The site on the HCP-like protein from Gigaspora margarita posed a problem of mixed chemistry: its helices presented tryptophan, phenylalanine and aliphatic side chains right beside glutamates, so a binder had to cover greasy surface while accommodating negative charge. All structures and binding effects here were predicted from computer-built complexes, not measured.

Target sequence: MSSDKELCILGWKYQFGIDVEKDLEKAFDFYKQAADLGDAEGMFQIAEFYHLGIHVKKDRNKAFECFQKSASTGFEMGIS

Starting minibinder, 73 residues: DLRAEAERLFEEYRRLQEEFIRNPNAPPEERIAAMRRISARYMRIYEAYKELGDEEGIYELFDVRAEFLDEVR

This is the structural model for those sequences.
Amino acid sequence: MSSDKELCILGWKYQFGIDVEKDLEKAFDFYKQAADLGDAEGMFQIAEFYHLGIHVKKDRNKAFECFQKSASTGFEMGIS
Amino acid sequence: DLRAEAERLFEEYRRLQEEFIRNPNAPPEERIAAMRRISARYMRIYEAYKELGDEEGIYELFDVRAEFLDEVR
């Protein structure tokens, strides 16, 4: 399992309280680290936090940018 | 076809969410595996609706996601 996938797992653990106490700040930080490593899922989760205002102030423009970046990253390998 | 696949994935996504919500005391590795399946479907449904240009589908997906997050809070 790559380190970027490990980071997303930690993000899920803290976001949903899996074997740890829920901590949205840590979840966001782990997703951000994954996104910084180019992980499409990490970028997608960051976009969700901005879209829904989870832990951060709701920011529709930032969310949209992150969703597009995630889709572009996820599609680079097989998209026309 | 892509729309039919998106709708099938959406139904599975909802079912997986319900299963996750109903089993809060499942072993951690099972809960992590469930989240991997939920996340994969979520991303795939988003991509399908985006390719279809179905903005209404994307908003519905986000609403269902928000409801899920509120229920597991």
């Amino acid at each position: 399992m790559s380190s970027d996938k490990e980071l997303c797992i930690l993000g899920w653990k803290y976001q949903f309280g899996i074997d740890v106490e829920k901590d949205l700040e840590k979840a966001f930080d782990f997703y951000k680290q994954a996104a910084d490593l180019g992980d499409a899922e990490g970028m997608f989760q960051i976009a969700e936090f901005y879209h829904l205002g989870i832990h951060v102030k709701k920011d529709r423009n930032k969310a949209f940018e992150c969703f597009q970046k995630s889709a572009s990253t996820g599609f680079e390998m097989g998209i026309s | 076809d892509l729309r039919a696949e998106a709708e099938r994935l959406f139904e599975e996504y909802r079912r997986l969410q319900e299963e996750f919500i109903r089993n809060p005391n499942a072993p951690p590795e099972e809960r992590i595996a469930a989240m991997r399946r939920i996340s994969a479907r979520y991303m795939r449904i988003y991509e399908a609706y985006k390719e279809l240009g179905d903005e209404e589908g994307i908003y519905e997906l986000f609403d269902v996601r928000a409801e899920f997050l509120d229920e597991v809070r």

The binder leaned mainly on its second and third helices. Its F20, I32, M35, F68, L69 and V72 gathered around the target's W12, F16 and I18, while its Y42, M43, Y46 and F62 covered the area around the target's F44 and F67.

The first design, Y42->E/E47->Q, made predicted binding much stronger and became the incumbent. On helix 2, Y42 had rested against the target's F44 and hydrogen-bonded to its E48; E42 still met F44 but put a negative charge near E48. E47 had lain against the target's F75, whereas Q47 only grazed A71. These apparently unhelpful changes did not explain the gain.

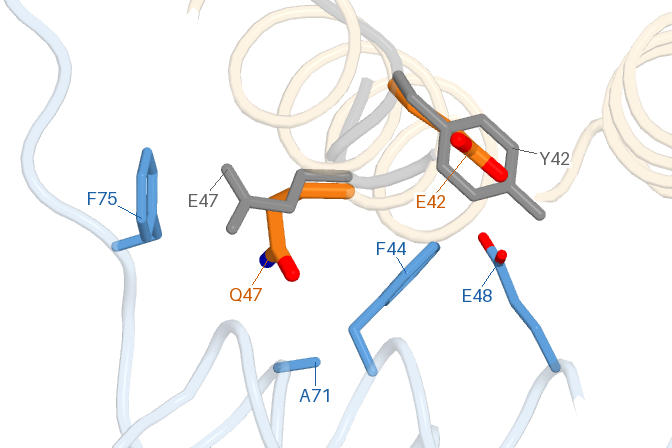
Y42->E/E47->Q near the target's F44, E48, A71 and F75, with old side chains gray, new ones orange and target residues blue. Throughout, dashed lines are the polar contacts of just the one model drawn; the text goes by what most predictions agree on, which may be fewer bonds.

R41->Q/Y46->F came out behind the incumbent in the prediction. Position 41 on helix 2 had no lasting contact in either form. F46 kept the tyrosine's contacts with the target's F44 and F67 and added A71, while the binder's R36 came near the like-charged target K5. That repulsion or the missing hydroxyl may have mattered, but the mutations were not separated.

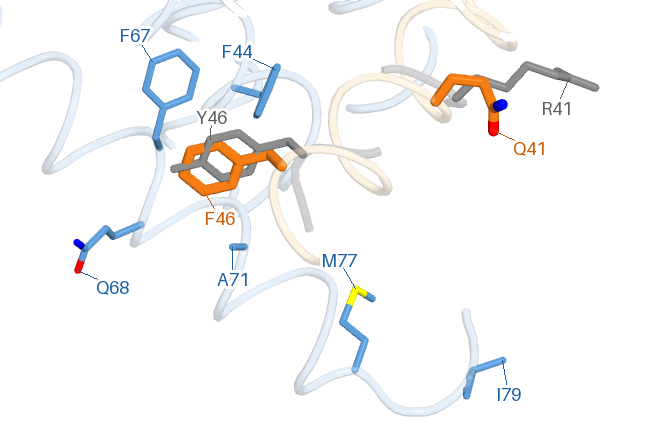
R41->Q/Y46->F with the target's F44, F67, A71 and neighboring residues.

With Y46->T alone, the modelled interaction got weaker. Threonine still reached the target's F44 and F67, but contacts shifted elsewhere: the binder's F20 left the target's I18, and its E42 sat near the target's E41 instead of E48. A short, branched side chain probably replaced the broad tyrosine ring poorly.

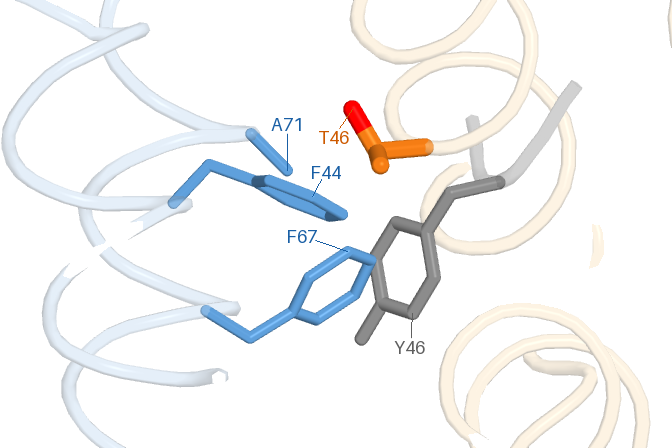
Y46->T beside the target's F44, F67 and A71.

F20->M, on helix 1, was predicted to be deleterious. The phenylalanine had lain against the target's F16 and I18, whereas methionine found no stable partner, and the backbone hydrogen bond between the binder's V72 and the target's K22 disappeared. A rigid ring seemed to suit this patch better than a flexible chain.

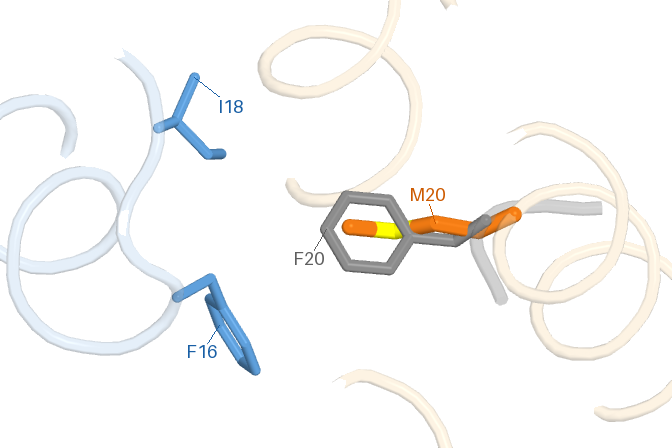
F20->M beside the target's F16 and I18.

The calculation favored D1->S/M35->I/R73->Q, and all three mutations were carried forward. Position 1 stayed away from the target, and position 73 only brushed its K22 before and after. On helix 2, I35 took over methionine's contacts with the target's W12 and F16, although the binder's F20 lost touch with I18. A stiffer hydrophobe against those rings was a plausible benefit, but it was not isolated from the terminal changes.

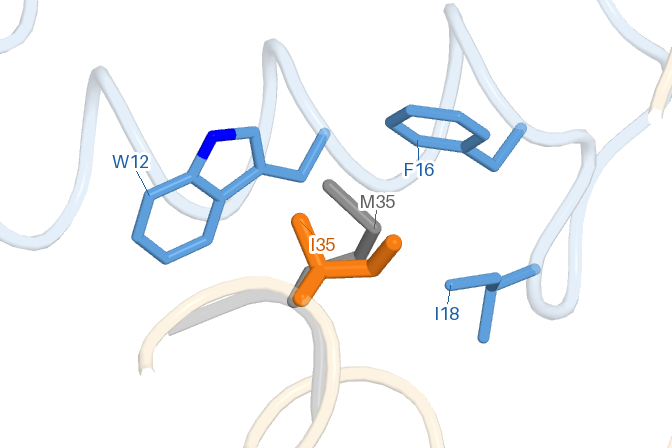
M35->I with the target's W12, F16 and I18.

Predicted binding was much weaker after L69->K. The leucine on helix 3 had covered part of the target's F16, and lysine made no persistent contact at all. The size of the loss suggested that nonpolar cover here was central to the interface.

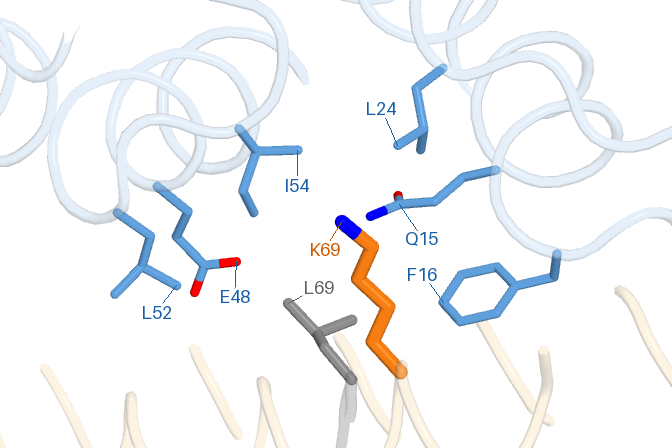
L69->K amid the target's Q15, F16, L52 and I54.

P28->L/A66->L/L69->V fell far behind in the prediction. On helix 2, L28 kept proline's contact with the target's D19 and added I18; on helix 3, L66 met the target's L52 as alanine had. V69, however, lost the target's F16 and only skimmed Q15. Valine may have been too short, which agreed with the lysine result, though the other mutations could have contributed.

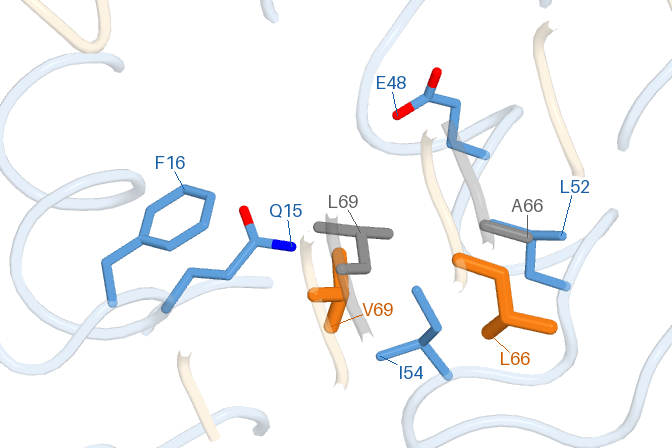
A66->L/L69->V near the target's Q15, F16 and L52.

Y59->D strengthened the modelled interaction and joined the incumbent. Neither side chain at this helix 3 position held a contact with the target, so the interface offered no direct explanation. An effect on the binder's own structure or overall charge was possible.

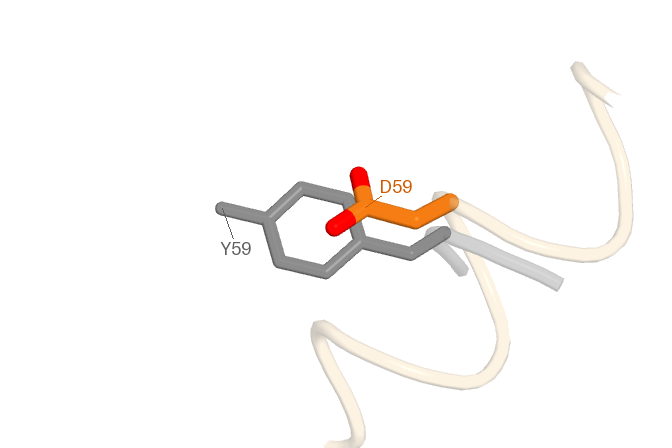
Y59->D on the binder, with no target residue near enough to be drawn.

I35->K was disfavored by the calculation. Lysine still lay along the target's W12 and F16; elsewhere, the binder's Q73 gained a hydrogen bond to the target's Q15, and its M43 left A40. The likely cost was placing a charged group, which prefers water, where isoleucine had offered only hydrocarbon.

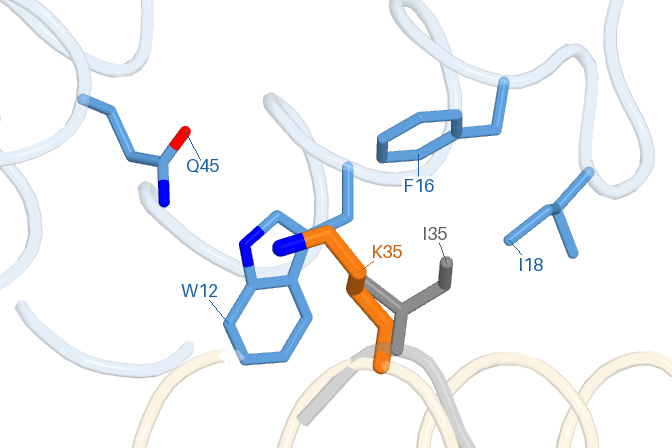
I35->K with the target's W12, F16, I18 and Q45.

The modelled interaction became much weaker with I35->F/R65->K. F35 retained the target's W12 and F16 and also reached I18, but the binder's F20 and F68 both lost F16. On helix 3, K65 preserved arginine's salt bridge to the target's E48. The larger ring may have crowded its neighbors off F16, although a cost from the shorter lysine could not be excluded.

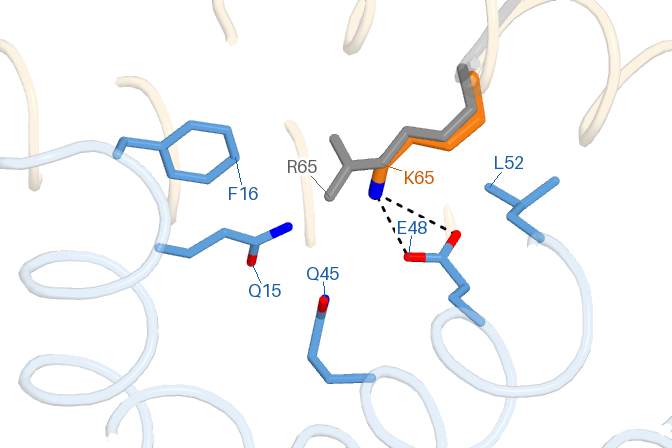
R65->K near the target's F16, Q45, E48 and L52.

I35->M/E42->Y/M43->P was predicted to be strongly deleterious. The binder could not be placed reliably, so no new contacts could be read. In the incumbent, M43 had touched the target's A40, E41, F44 and F75. Since the other two mutations restored starting residues, the chief suspect was proline, which lacks a backbone amide hydrogen and could have disrupted helix 2.

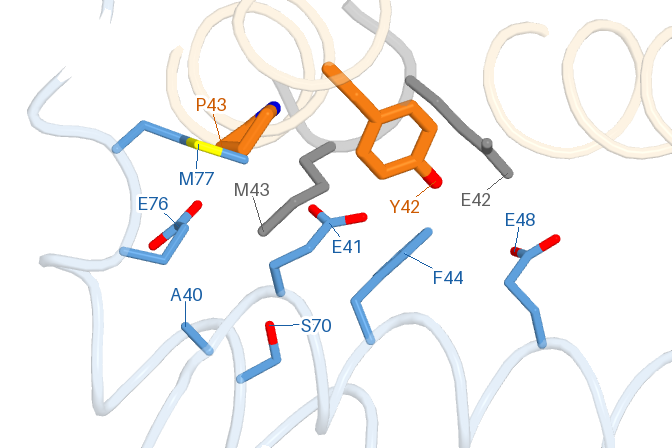
E42->Y/M43->P with the target's A40, E41, F44 and E48.

The single reversion E42->Y weakened predicted binding. Tyrosine kept the target's F44, regained its hydrogen bond to E48 and removed the close pairing of negative charges, so the contacts again failed to account for the outcome. The comparison did show that the calculation preferred glutamate to tyrosine here with position 47 held constant.

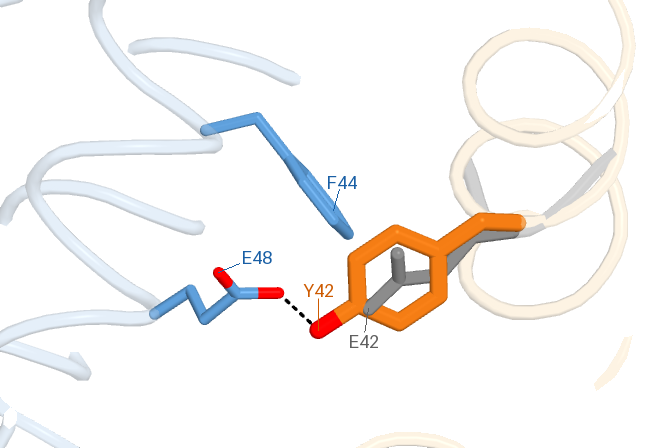
E42->Y beside the target's F44 and E48.

Q73->E was predicted to be neutral, and the incumbent kept glutamine. Both versions of the binder's terminal residue made only glancing contact with the target's K22. The added charge formed no salt bridge, perhaps because the chain end was mobile and exposed to water.

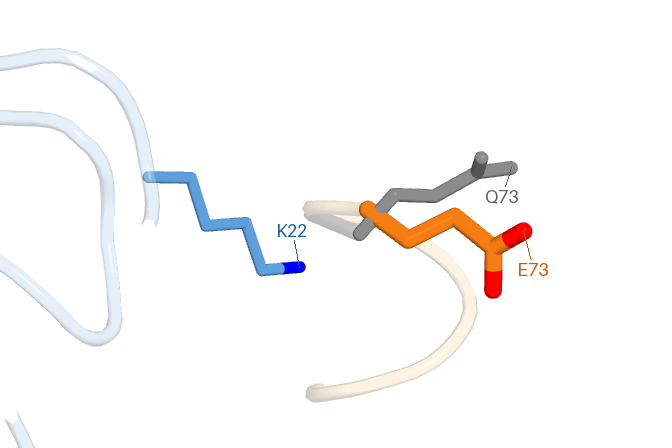
Q73->E beside the target's K22.

S39->N came out ahead in the prediction and was retained. Serine at this helix 2 position had hydrogen-bonded to the target's E41, and asparagine did the same. The longer amide may have reached the carboxylate with better geometry, but the unchanged partner left the reason uncertain.

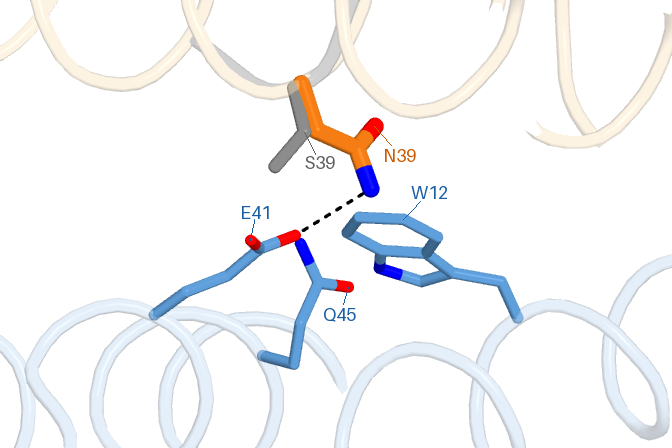
S39->N with the target's W12, E41 and Q45.

For I35->Q/N39->Y/E42->L, predicted binding was weaker than the incumbent's. Q35 stayed on the target's W12 and F16, and L42 on its F44. Y39 traded the hydrogen bond to the target's E41 for bonds to Q45, E48 and the F44 backbone, and also spread onto W12. Meanwhile the binder's M43 lost A40 and its A66 lost L52. The richer network may have been outweighed by disturbed packing, a polar residue at 35 or the removal of E42.

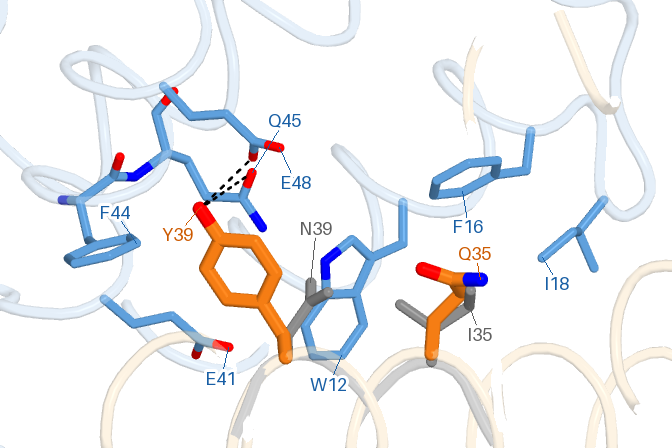
I35->Q/N39->Y among the target's W12, F16, E41, F44, Q45 and E48.

The calculation strongly disfavored N39->R/K50->I/A66->M. R39 gave up the target's E41, lay against W12 and F44, hydrogen-bonded to Q45 and formed a salt bridge with E48. On helix 2, I50 lost lysine's faint contact with the target's F64, while M66 remained on its L52. The binder's F62 also left the target's F44. Extra bulk at 39 or 66 may have spoiled the fit, but no one mutation could be blamed.

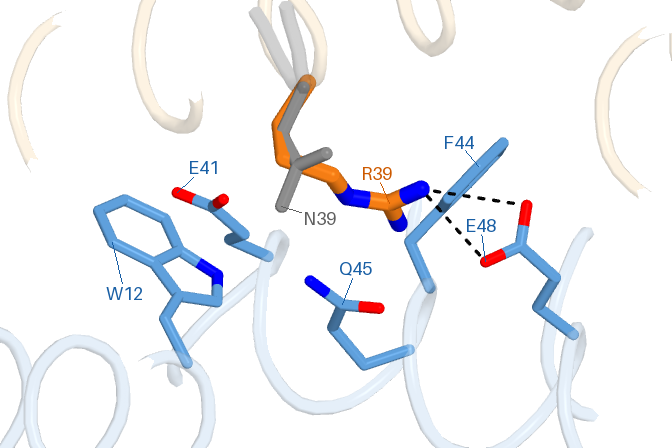
N39->R with the target's W12, E41, F44, Q45 and E48.

Q73->G left the modelled interaction essentially unchanged and was not adopted. Glycine made a backbone hydrogen bond to the target's K22, which glutamine had hardly reached, and the binder's F62 lost contact with the target's E48. The glutamine side chain therefore appeared to contribute little.

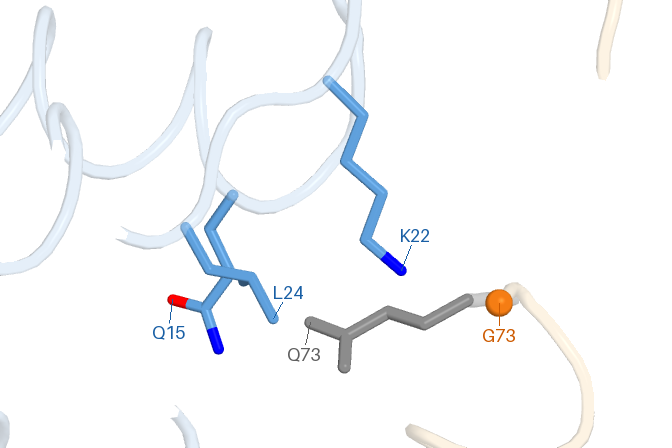
Q73->G near the target's Q15, K22 and L24.

R36->N/E42->F/Q73->L gave much weaker predicted binding. On helix 2, N36 still touched the target's W12 and F42 its F44, while L73 gained the target's Q15 and F16 and a backbone hydrogen bond to K22. Yet the binder's Y46 and F62 both came off F44, and its M43 off A40. The new ring at 42 may have displaced them, though the three effects could not be separated.

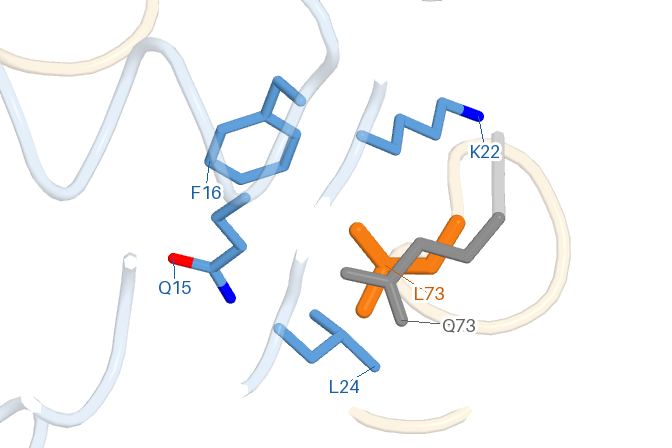
Q73->L with the target's Q15, F16, K22 and L24.

The best design overall was the incumbent established by S39->N. It carried D1->S/M35->I/S39->N/Y42->E/E47->Q/Y59->D/R73->Q, had a confidently modelled interface, and came out far ahead of the starting binder in the prediction.

Final sequence: SLRAEAERLFEEYRRLQEEFIRNPNAPPEERIAAIRRINAREMRIYQAYKELGDEEGIDELFDVRAEFLDEVQ

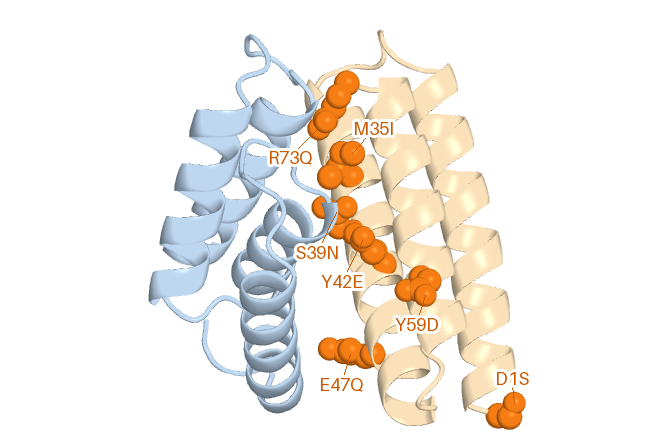
The whole final complex, with the target pale blue, the binder pale orange and side chains that differ from the start as orange spheres.

Taken together, the predictions favored close nonpolar cover of the target's W12 and F16. The clearest needs on the binder were leucine at 69, an aromatic ring at 20 and an uncharged, medium-sized side chain such as isoleucine at 35. The binder's I32, F68 and V72 completed that patch but were never varied. Around the target's F44 and F67, the favored arrangement kept tyrosine at binder position 46, supported by M43 and F62.

Near the target's acids, the preferred design had a compact hydrogen-bonding residue, asparagine, at 39 facing E41, and arginine at 65 paired with E48. Glutamate at 42 and aspartate at 59 were each favored over tyrosine for reasons the contacts did not reveal, while position 73 tolerated glutamate or glycine. The predictions argued against lysine at 35 or 69 and, on the less certain evidence of combined mutations, against proline within helix 2, a shorter residue at 69, and added bulk at 35, 39, 42 or 66. Designs that gained contacts while pulling established side chains off the target's F16 or F44 were consistently disfavored.